Interviewer: What is the target?

Designer: A Streptomyces protein containing a polymerase nucleotidyl transferase domain. The sequence may cover only that domain.

Interviewer: And the site?

Designer: A surface of loops, strands and helices, rich in aromatic side chains and prolines. The binder is a helical miniprotein of 72 residues. All structures and outcomes here are computed from models, not measured.

Interviewer: The target reads: MSNPQNGYLPPGDHLKTWEQVCTEYGTSKARRTLLADLRVVLLALRKLGVETVWLDGSFSTGKIRPGDIDVIYAPPTNADVWNWGLLSPHNRIKLKARCKIDLWPSTAHGVFVLGTPEQSIKSFMSTDRDGTPRGMLRLDLGGPL

The starting binder reads: QSEIDRKFNYVMEMFEKFKASEGEDRKKYKRKLQAAGKDYIAAVNNAKRPTMGQYHDKWMAQQILKALAKSP

In silico complex, binder last:
Amino acid sequence: MSNPQNGYLPPGDHLKTWEQVCTEYGTSKARRTLLADLRVVLLALRKLGVETVWLDGSFSTGKIRPGDIDVIYAPPTNADVWNWGLLSPHNRIKLKARCKIDLWPSTAHGVFVLGTPEQSIKSFMSTDRDGTPRGMLRLDLGGPL
Amino acid sequence: QSEIDRKFNYVMEMFEKFKASEGEDRKKYKRKLQAAGKDYIAAVNNAKRPTMGQYHDKWMAQQILKALAKSP
């Protein structure tokens, strides 16, 4: 699952079902608590029309006590922008503080490292601090949660 | 509270007012929202070190402006 060398996944998307994520990554009480909260978030994202998410950060490693889960979501093409729900700034701050879950739109762009070209959030988060590529778990929200 | 974050709060205030409005008020709040969105995006673009949350909020402002351009 994780890259034995540094605990990170090999570069690229690693497609998993929700059951596989729970089985393979729910290996401690801390991880199972995060997964319970993540499920609620994934259900809310699906209701907003999100079909795909990627899981990143220390959760997708072999770390026994991951700090938080970075959830990158593919914005729906026909998103109801009028109803942001969970994605509002207020709710995102609460989610981070209470559940240790950060939500990021895959297509948002910025200059995340001074002096480098603009890139997408997904591209930036698919590398470590040193710029070394890392894989992410990919989850299609159409399946059973 | 940073000036950039104040600008985004104003975007969200105008967004809520636009959603709740009809007639002449809706035209007024559409214009205010468009101006607020552009102002916020510019503020993030010109900031020395925007936070990750500000990049997310910039993306939200862009989506709002895109939706307004397609809305009657």
């Amino acid at each position: 699952m994780s890259n034995p060398q540094n605990g990170y996944l090999p570069p690229g998307d690693h497609l998993k079902t929700w059951e596989q994520v729970c089985t393979e990554y729910g290996t401690s009480k801390a991880r199972r608590t995060l997964l319970a909260d993540l499920r609620v978030v994934l259900l809310a994202l699906r209701k907003l029309g999100v079909e795909t998410v990627w899981l990143d950060g220390s959760f997708s490693t072999g770390k026994i006590r991951p700090g938080d889960i970075d959830v990158i979501y593919a914005p729906p093409t026909n998103a109801d922008v009028w109803n942001w729900g969970l994605l509002s700034p207020h709710n995102r701050i609460k989610l981070k503080a209470r559940c240790k879950i950060d939500l990021w739109p895959s297509t948002a762009h910025g200059v995340f490292v001074l002096g480098t070209p603009e890139q997408s959030i997904k591209s930036f988060m698919s590398t470590d601090r040193d710029g070394t590529p890392r894989g992410m778990l990919r989850l299609d929200l159409g399946g059973p949660l | 509270q940073s000036e950039i974050d104040r600008k985004f709060n104003y975007v969200m205030e105008m967004f809520e007012k636009f959603k709740a409005s009809e007639g002449e008020d809706r035209k007024k709040y559409k214009r205010k929202l468009q101006a607020a969105g552009k102002d916020y995006i510019a503020a993030v673009n010109n900031a020395k070190r925007p936070t990750m949350g500000q990049y997310h909020d910039k993306w939200m402002a862009q989506q709002i402006l895109k939706a307004l351009a397609k809305s009657p």

The first round puts arginine in place of Trp59, in the binder's third helix, where it lies against the target's Tyr73, Pro75, Trp84, Pro105 and Ala108. Would that tighten or loosen the grip?

Designer: Loosen it greatly, by prediction. No reliable binding arrangement emerges. A flexible, charged chain probably cannot replace a broad ring among these largely nonpolar neighbours. We keep the starting binder as the working design.

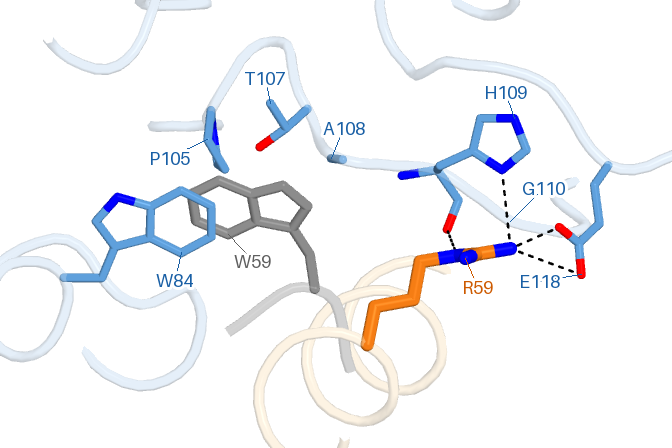
Arginine in place of Trp59 near the target's Trp84, Pro105 and Ala108, with the old side chain gray, the new one orange and target residues blue. Here and below, any dashes link polar atoms that lie close in one sampled model; a bond that most other predictions lack is treated as absent in the text.

Interviewer: Aspartate in place of His56? That histidine hydrogen-bonds to the target's Tyr73, Arg92 and Leu103 backbone, and touches Trp104 and Pro105. Improvement or liability?

Designer: A severe predicted liability, so histidine stays. The model cannot place this variant with confidence. Aspartate might seem a partner for the target's Arg92, but it likely lacks the reach and flat surface of the ring.

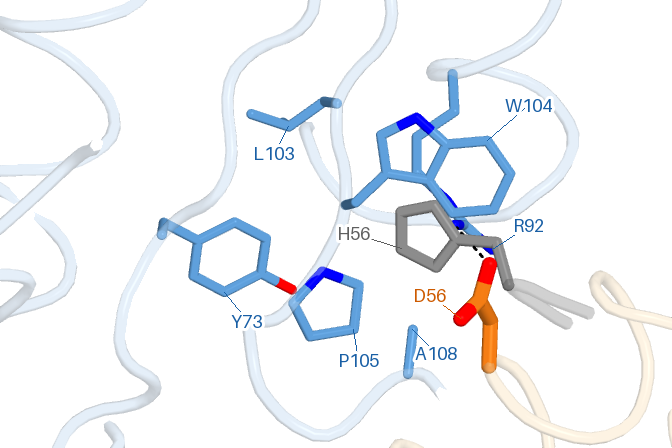
Aspartate in place of His56, with the target's Tyr73, Arg92, Trp104 and Pro105.

Interviewer: Methionine in place of Gly53, which only grazes the target's Trp104. Gain or loss?

Designer: Seemingly a wash in the model, and glycine stays. Methionine merely brushes the target's Arg92 and Trp104, so its bulk apparently finds little to fill. Elsewhere, binder Tyr55 gains packing while Phe15 and His56 lose some contacts.

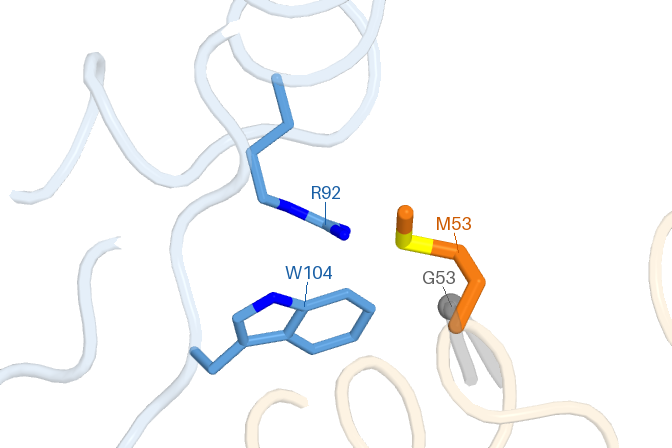
Methionine in place of Gly53, with the target's Arg92 and Trp104.

Interviewer: In the first helix, Lys19 rests on the target's Trp82 and hydrogen-bonds to its backbone. How would you classify binding with tyrosine in place of Lys19?

Designer: Decreased, the prediction says, so lysine remains. There is no trustworthy structure to explain it, though a bulky, rigid ring may be awkward there.

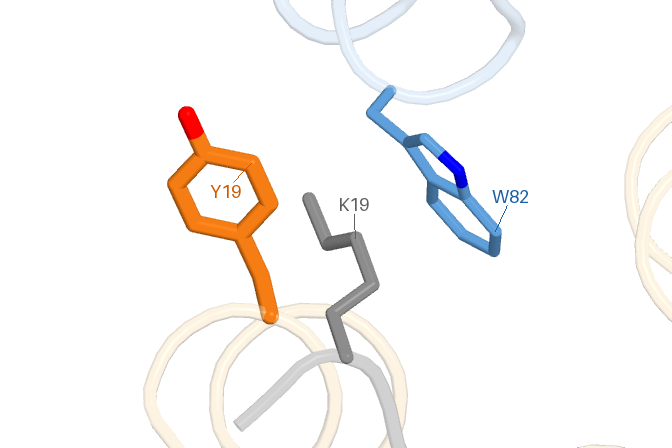
Tyrosine in place of Lys19, beside the target's Trp82.

Interviewer: Met52, in the third helix, nestles against the target's Trp104, Phe112 and Phe124. Does glycine in place of Met52 tighten or loosen the hold?

Designer: It is expected to loosen it, and is dropped. The binder's placement becomes uncertain. Glycine presumably leaves that aromatic cluster uncovered, and may also destabilize the helix.

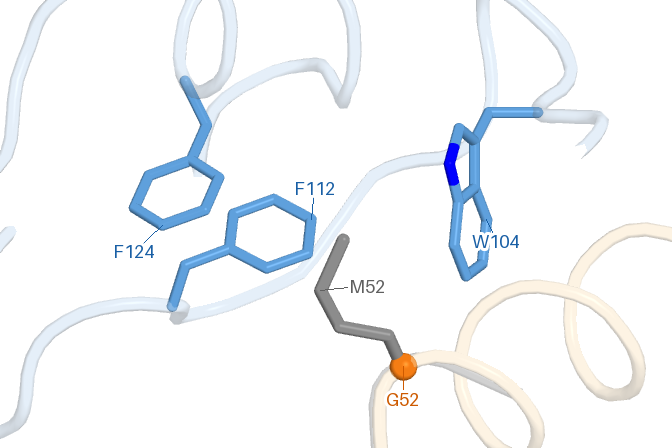
Glycine in place of Met52, overlaid on the earlier design's pose, with the target's Trp104, Phe112 and Phe124.

Interviewer: Further along, Ile64 just skims the target's Val81 and Trp84. Does valine in place of Ile64 help or hurt?

Designer: It improves predicted binding and enters the working design. Valine only skims the target's Val81 and Trp82. Binder Tyr55 gains packing with the target's Val111, while His56 loses hydrogen bonds. These contacts don't explain the gain.

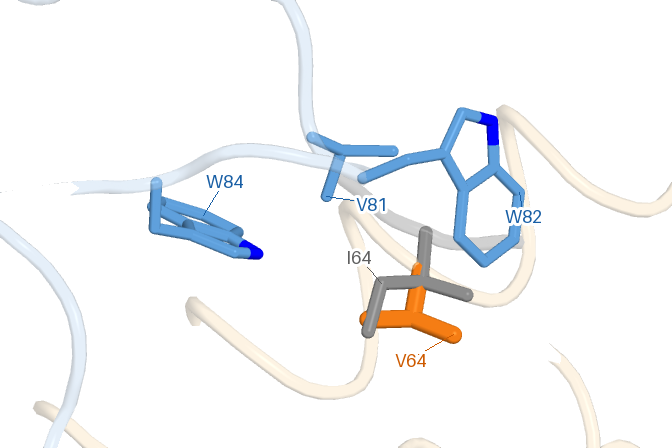
Valine in place of Ile64, with the target's Val81, Trp82 and Trp84.

Interviewer: Now two mutations: tryptophan in place of Lys48, a loop residue with no lasting target contact, and valine in place of Ala67, which touches the target's Val81 and Trp82. Gain or loss?

Designer: A computed loss, and neither is kept. The tryptophan hardly reaches the target's Leu114, and the valine retains only Trp82. Binder Met60 leaves the target's Pro89, although Asp57 forms a salt bridge with its Arg92. Neither mutation can be blamed individually.

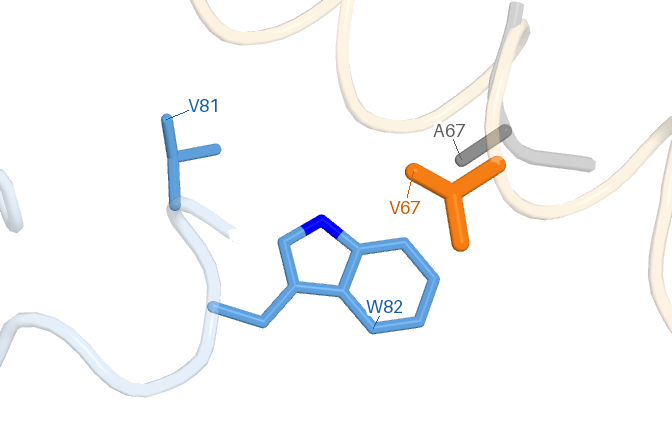
Valine in place of Ala67, with the target's Val81 and Trp82.

Interviewer: Classify leucine in place of Trp59, whose ring now meets the target's Pro75, Trp84, Pro105 and Ala108.

Designer: Predicted binding is sharply decreased, so tryptophan stays. No convincing complex forms in the model. Leucine is hydrophobic too, which suggests that the ring's size and flat shape matter.

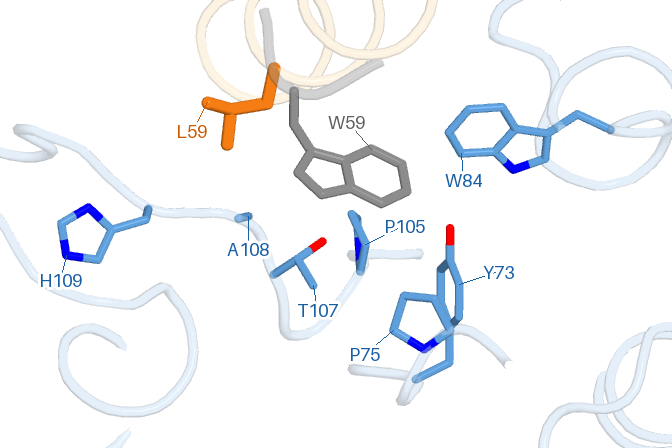
Leucine in place of Trp59, with the target's Pro75, Trp84, Pro105 and Ala108.

Interviewer: Its neighbour Met60 leans on the target's Trp84 and Pro89. Tighter or looser with aspartate in place of Met60?

Designer: Much looser, as modelled, and we leave it behind. The binder finds no dependable position. A short, charged group would probably lose its water here with nothing to compensate.

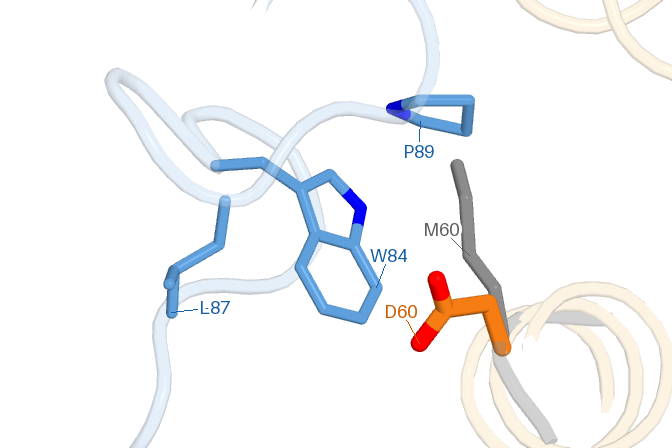
Aspartate in place of Met60, overlaid on the earlier design's pose, with the target's Trp84, Leu87 and Pro89.

Interviewer: Take serine in place of Asp57 together with phenylalanine in place of Met60. The aspartate now only grazes the target's Pro89, and the methionine contacts Trp84 and Pro89. Improvement or liability?

Designer: A predicted improvement, and both join Val64 in the working design. Serine settles against the target's Pro89, and phenylalanine spans Val81, Ser88 and Pro89. The binder's first helix also engages the target's His90: Asn9 hydrogen-bonds to it, Phe8 touches it, and Met12 shifts there from Pro89. A broader ring beside a smaller, uncharged neighbour may seat the binder better, but this round cannot divide the credit.

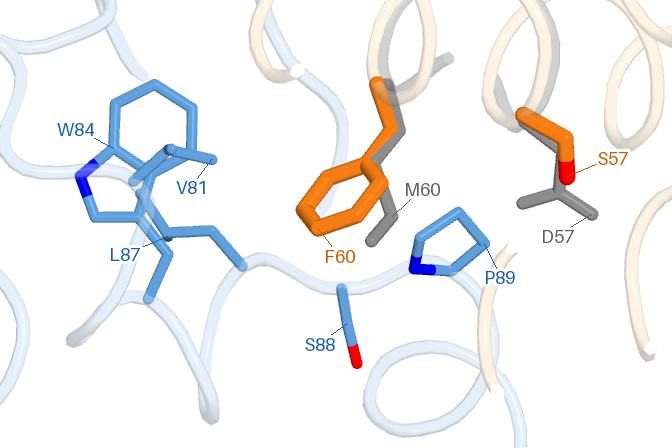
Serine in place of Asp57 and phenylalanine in place of Met60, with the target's Val81, Trp84, Ser88 and Pro89.

Interviewer: On this background, Trp59 touches the target's Tyr73, Pro75, Trp84, Pro105 and Ala108, and hydrogen-bonds to Thr107. Is arginine in place of Trp59 a gain or a loss here?

Designer: A heavy predicted loss, again without a credible structure. The changes nearby evidently don't make up for the missing ring, so tryptophan remains.

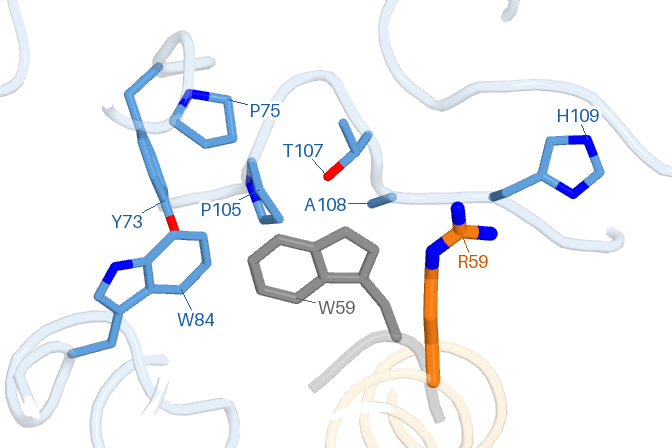
Arginine in place of Trp59, with the target's Tyr73, Pro75, Trp84, Pro105 and Thr107.

Interviewer: Lys19 still touches the target's Trp82 and bonds to its backbone. Classify alanine in place of Lys19.

Designer: Essentially unchanged in the prediction, and lysine is retained. Alanine makes no consistent target contact, so the lysine's interactions appear dispensable. Tyrosine's earlier penalty may reflect what it added, though the background differed.

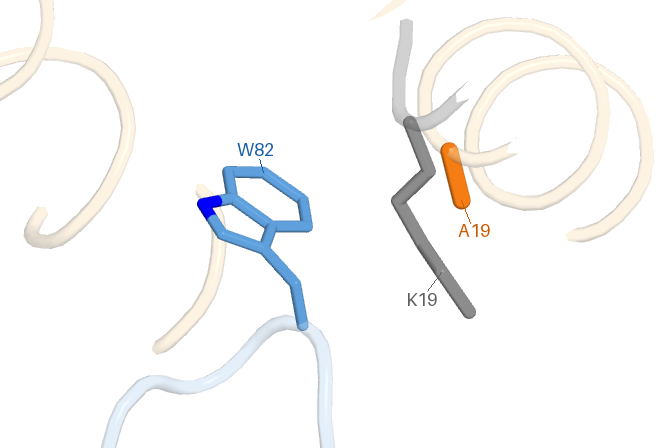
Alanine in place of Lys19, beside the target's Trp82.

Interviewer: Would alanine in place of Phe60, which covers the target's Val81, Ser88 and Pro89, tighten or loosen the grip?

Designer: The model has it far looser, so phenylalanine stays. The docking is too uncertain to read, but a lone methyl group likely leaves a gap where the ring sat.

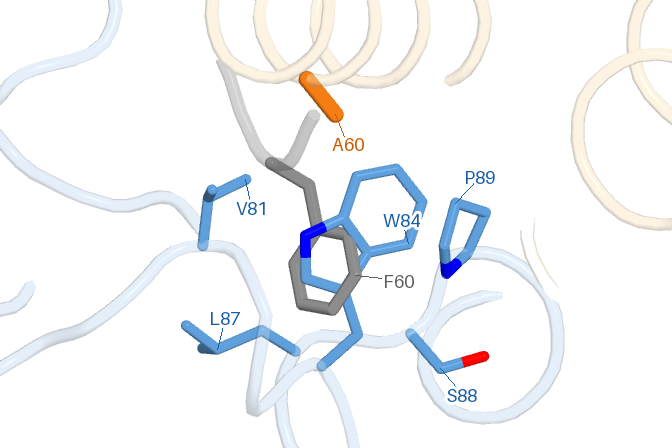
Alanine in place of Phe60, with the target's Val81, Ser88 and Pro89.

Interviewer: Next, valine in place of His56 with leucine in place of Trp59. The histidine touches the target's Pro89, Trp104 and Pro105 and bonds to Arg92. The tryptophan spans Tyr73, Pro75, Trp84, Pro105 and Ala108 and bonds to Thr107. Help or harm?

Designer: Great harm to predicted binding, and both are discarded. Valine keeps only the target's Trp104 and Pro105, and leucine only Pro105 and Ala108. Neither side chain can hydrogen-bond, and binder Asn9 also loses its bond to the target's His90. Leucine alone was already very costly, so valine's share is unknown.

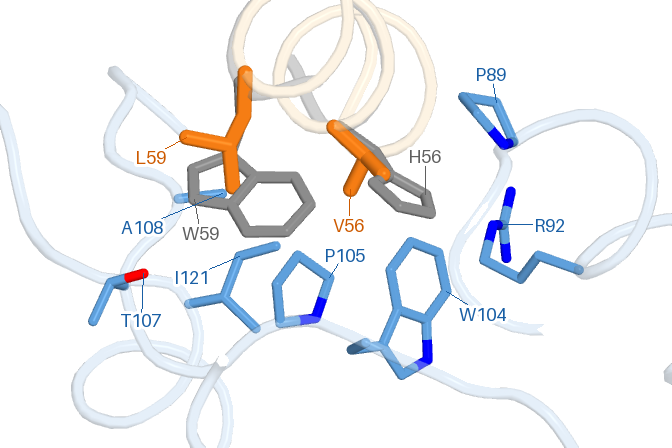
Valine in place of His56 and leucine in place of Trp59, with the target's Arg92, Trp104, Pro105 and Ala108.

Interviewer: And leucine in place of Phe60, at that same patch of the target's Val81, Ser88 and Pro89? Gain or loss?

Designer: A predicted loss, milder than alanine's, and phenylalanine is kept. Leucine contacts the target's Trp84 and Ser88 but misses Val81 and Pro89. Binder His56 gains a bond to the target's Leu87 backbone, while Asn9 and Met12 let go of its His90 and Lys19 loses its bond. Leucine seems to fill the space only partly.

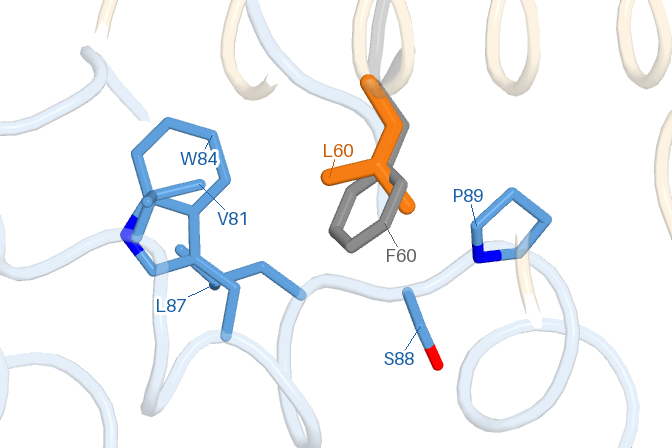
Leucine in place of Phe60, with the target's Val81, Trp84, Ser88 and Pro89.

Interviewer: Val64 now rests against the target's Trp82. Classify isoleucine in place of Val64, restoring the original residue.

Designer: Increased, by prediction, so isoleucine returns to the working design. It only brushes the target's Val81 and Trp82, and binder Leu33 loses contact with that tryptophan. However, Phe60 now reaches the target's Leu87, and His56 bonds to that residue's backbone. Valine was favored before positions 57 and 60 changed, so the preference may be indirect and depend on the neighbours.

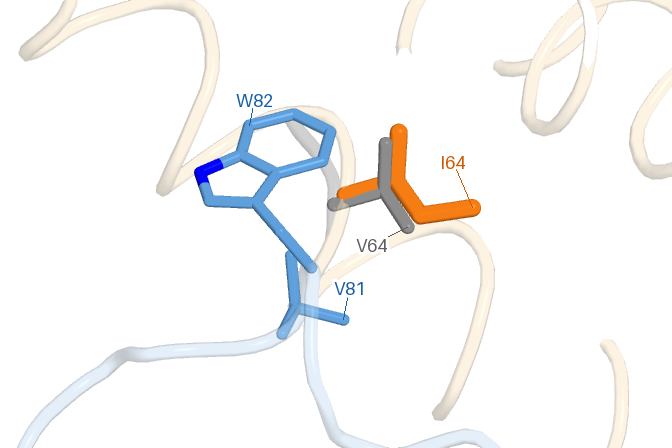
Isoleucine in place of Val64, with the target's Val81 and Trp82.

Interviewer: Tyr40, in the second helix, has no regular contact with the target. Does histidine in place of Tyr40 tighten or loosen the hold?

Designer: Neither, the model suggests, and tyrosine stays. Histidine also makes no lasting contact, presumably because the position lies away from the interface.

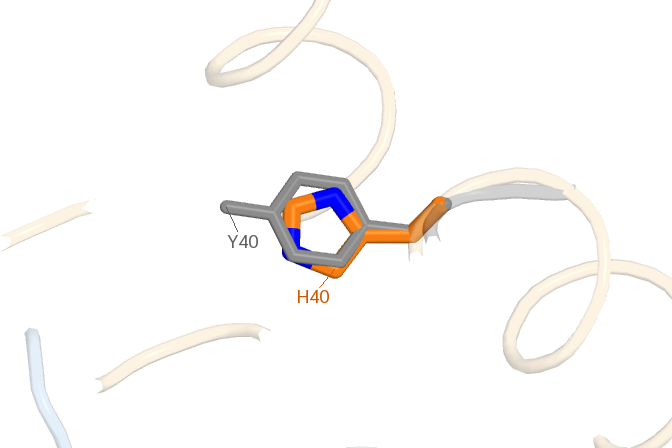
Histidine in place of Tyr40, with no target residue near enough to draw.

Interviewer: Which design comes out best overall?

Designer: The starting binder with serine in place of Asp57 and phenylalanine in place of Met60. Its predicted binding is far better than the start's, and its interface is confidently modelled.

Its sequence is: QSEIDRKFNYVMEMFEKFKASEGEDRKKYKRKLQAAGKDYIAAVNNAKRPTMGQYHSKWFAQQILKALAKSP

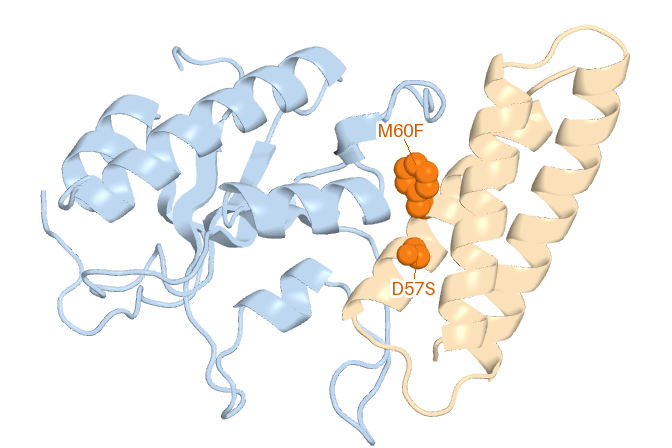
The whole final complex, with the target pale blue, the binder pale orange and side chains that differ from the start as orange spheres.

Interviewer: What does this target want from a binder?

Designer: The predictions favor a third helix carrying large, well-fitted side chains. They favor methionine at 52 against the target's Trp104, Phe112 and Phe124; histidine at 56, combining packing with hydrogen bonds to its Arg92 and Leu87 backbone; and tryptophan at 59 across its Pro75, Trp84 and Pro105. At 60, phenylalanine suits the patch from the target's Val81 to Pro89, accompanied by serine at 57 and isoleucine at 64.

Binder Tyr55 and the first helix's contacts with the target's Trp82 and His90 complete the modelled interface, though of those residues only Lys19 is varied, and it can shrink to alanine. The predictions argue against aspartate at 56 or 60, arginine at 59, tyrosine at 19, and trimming the side chains at 52, 59 or 60.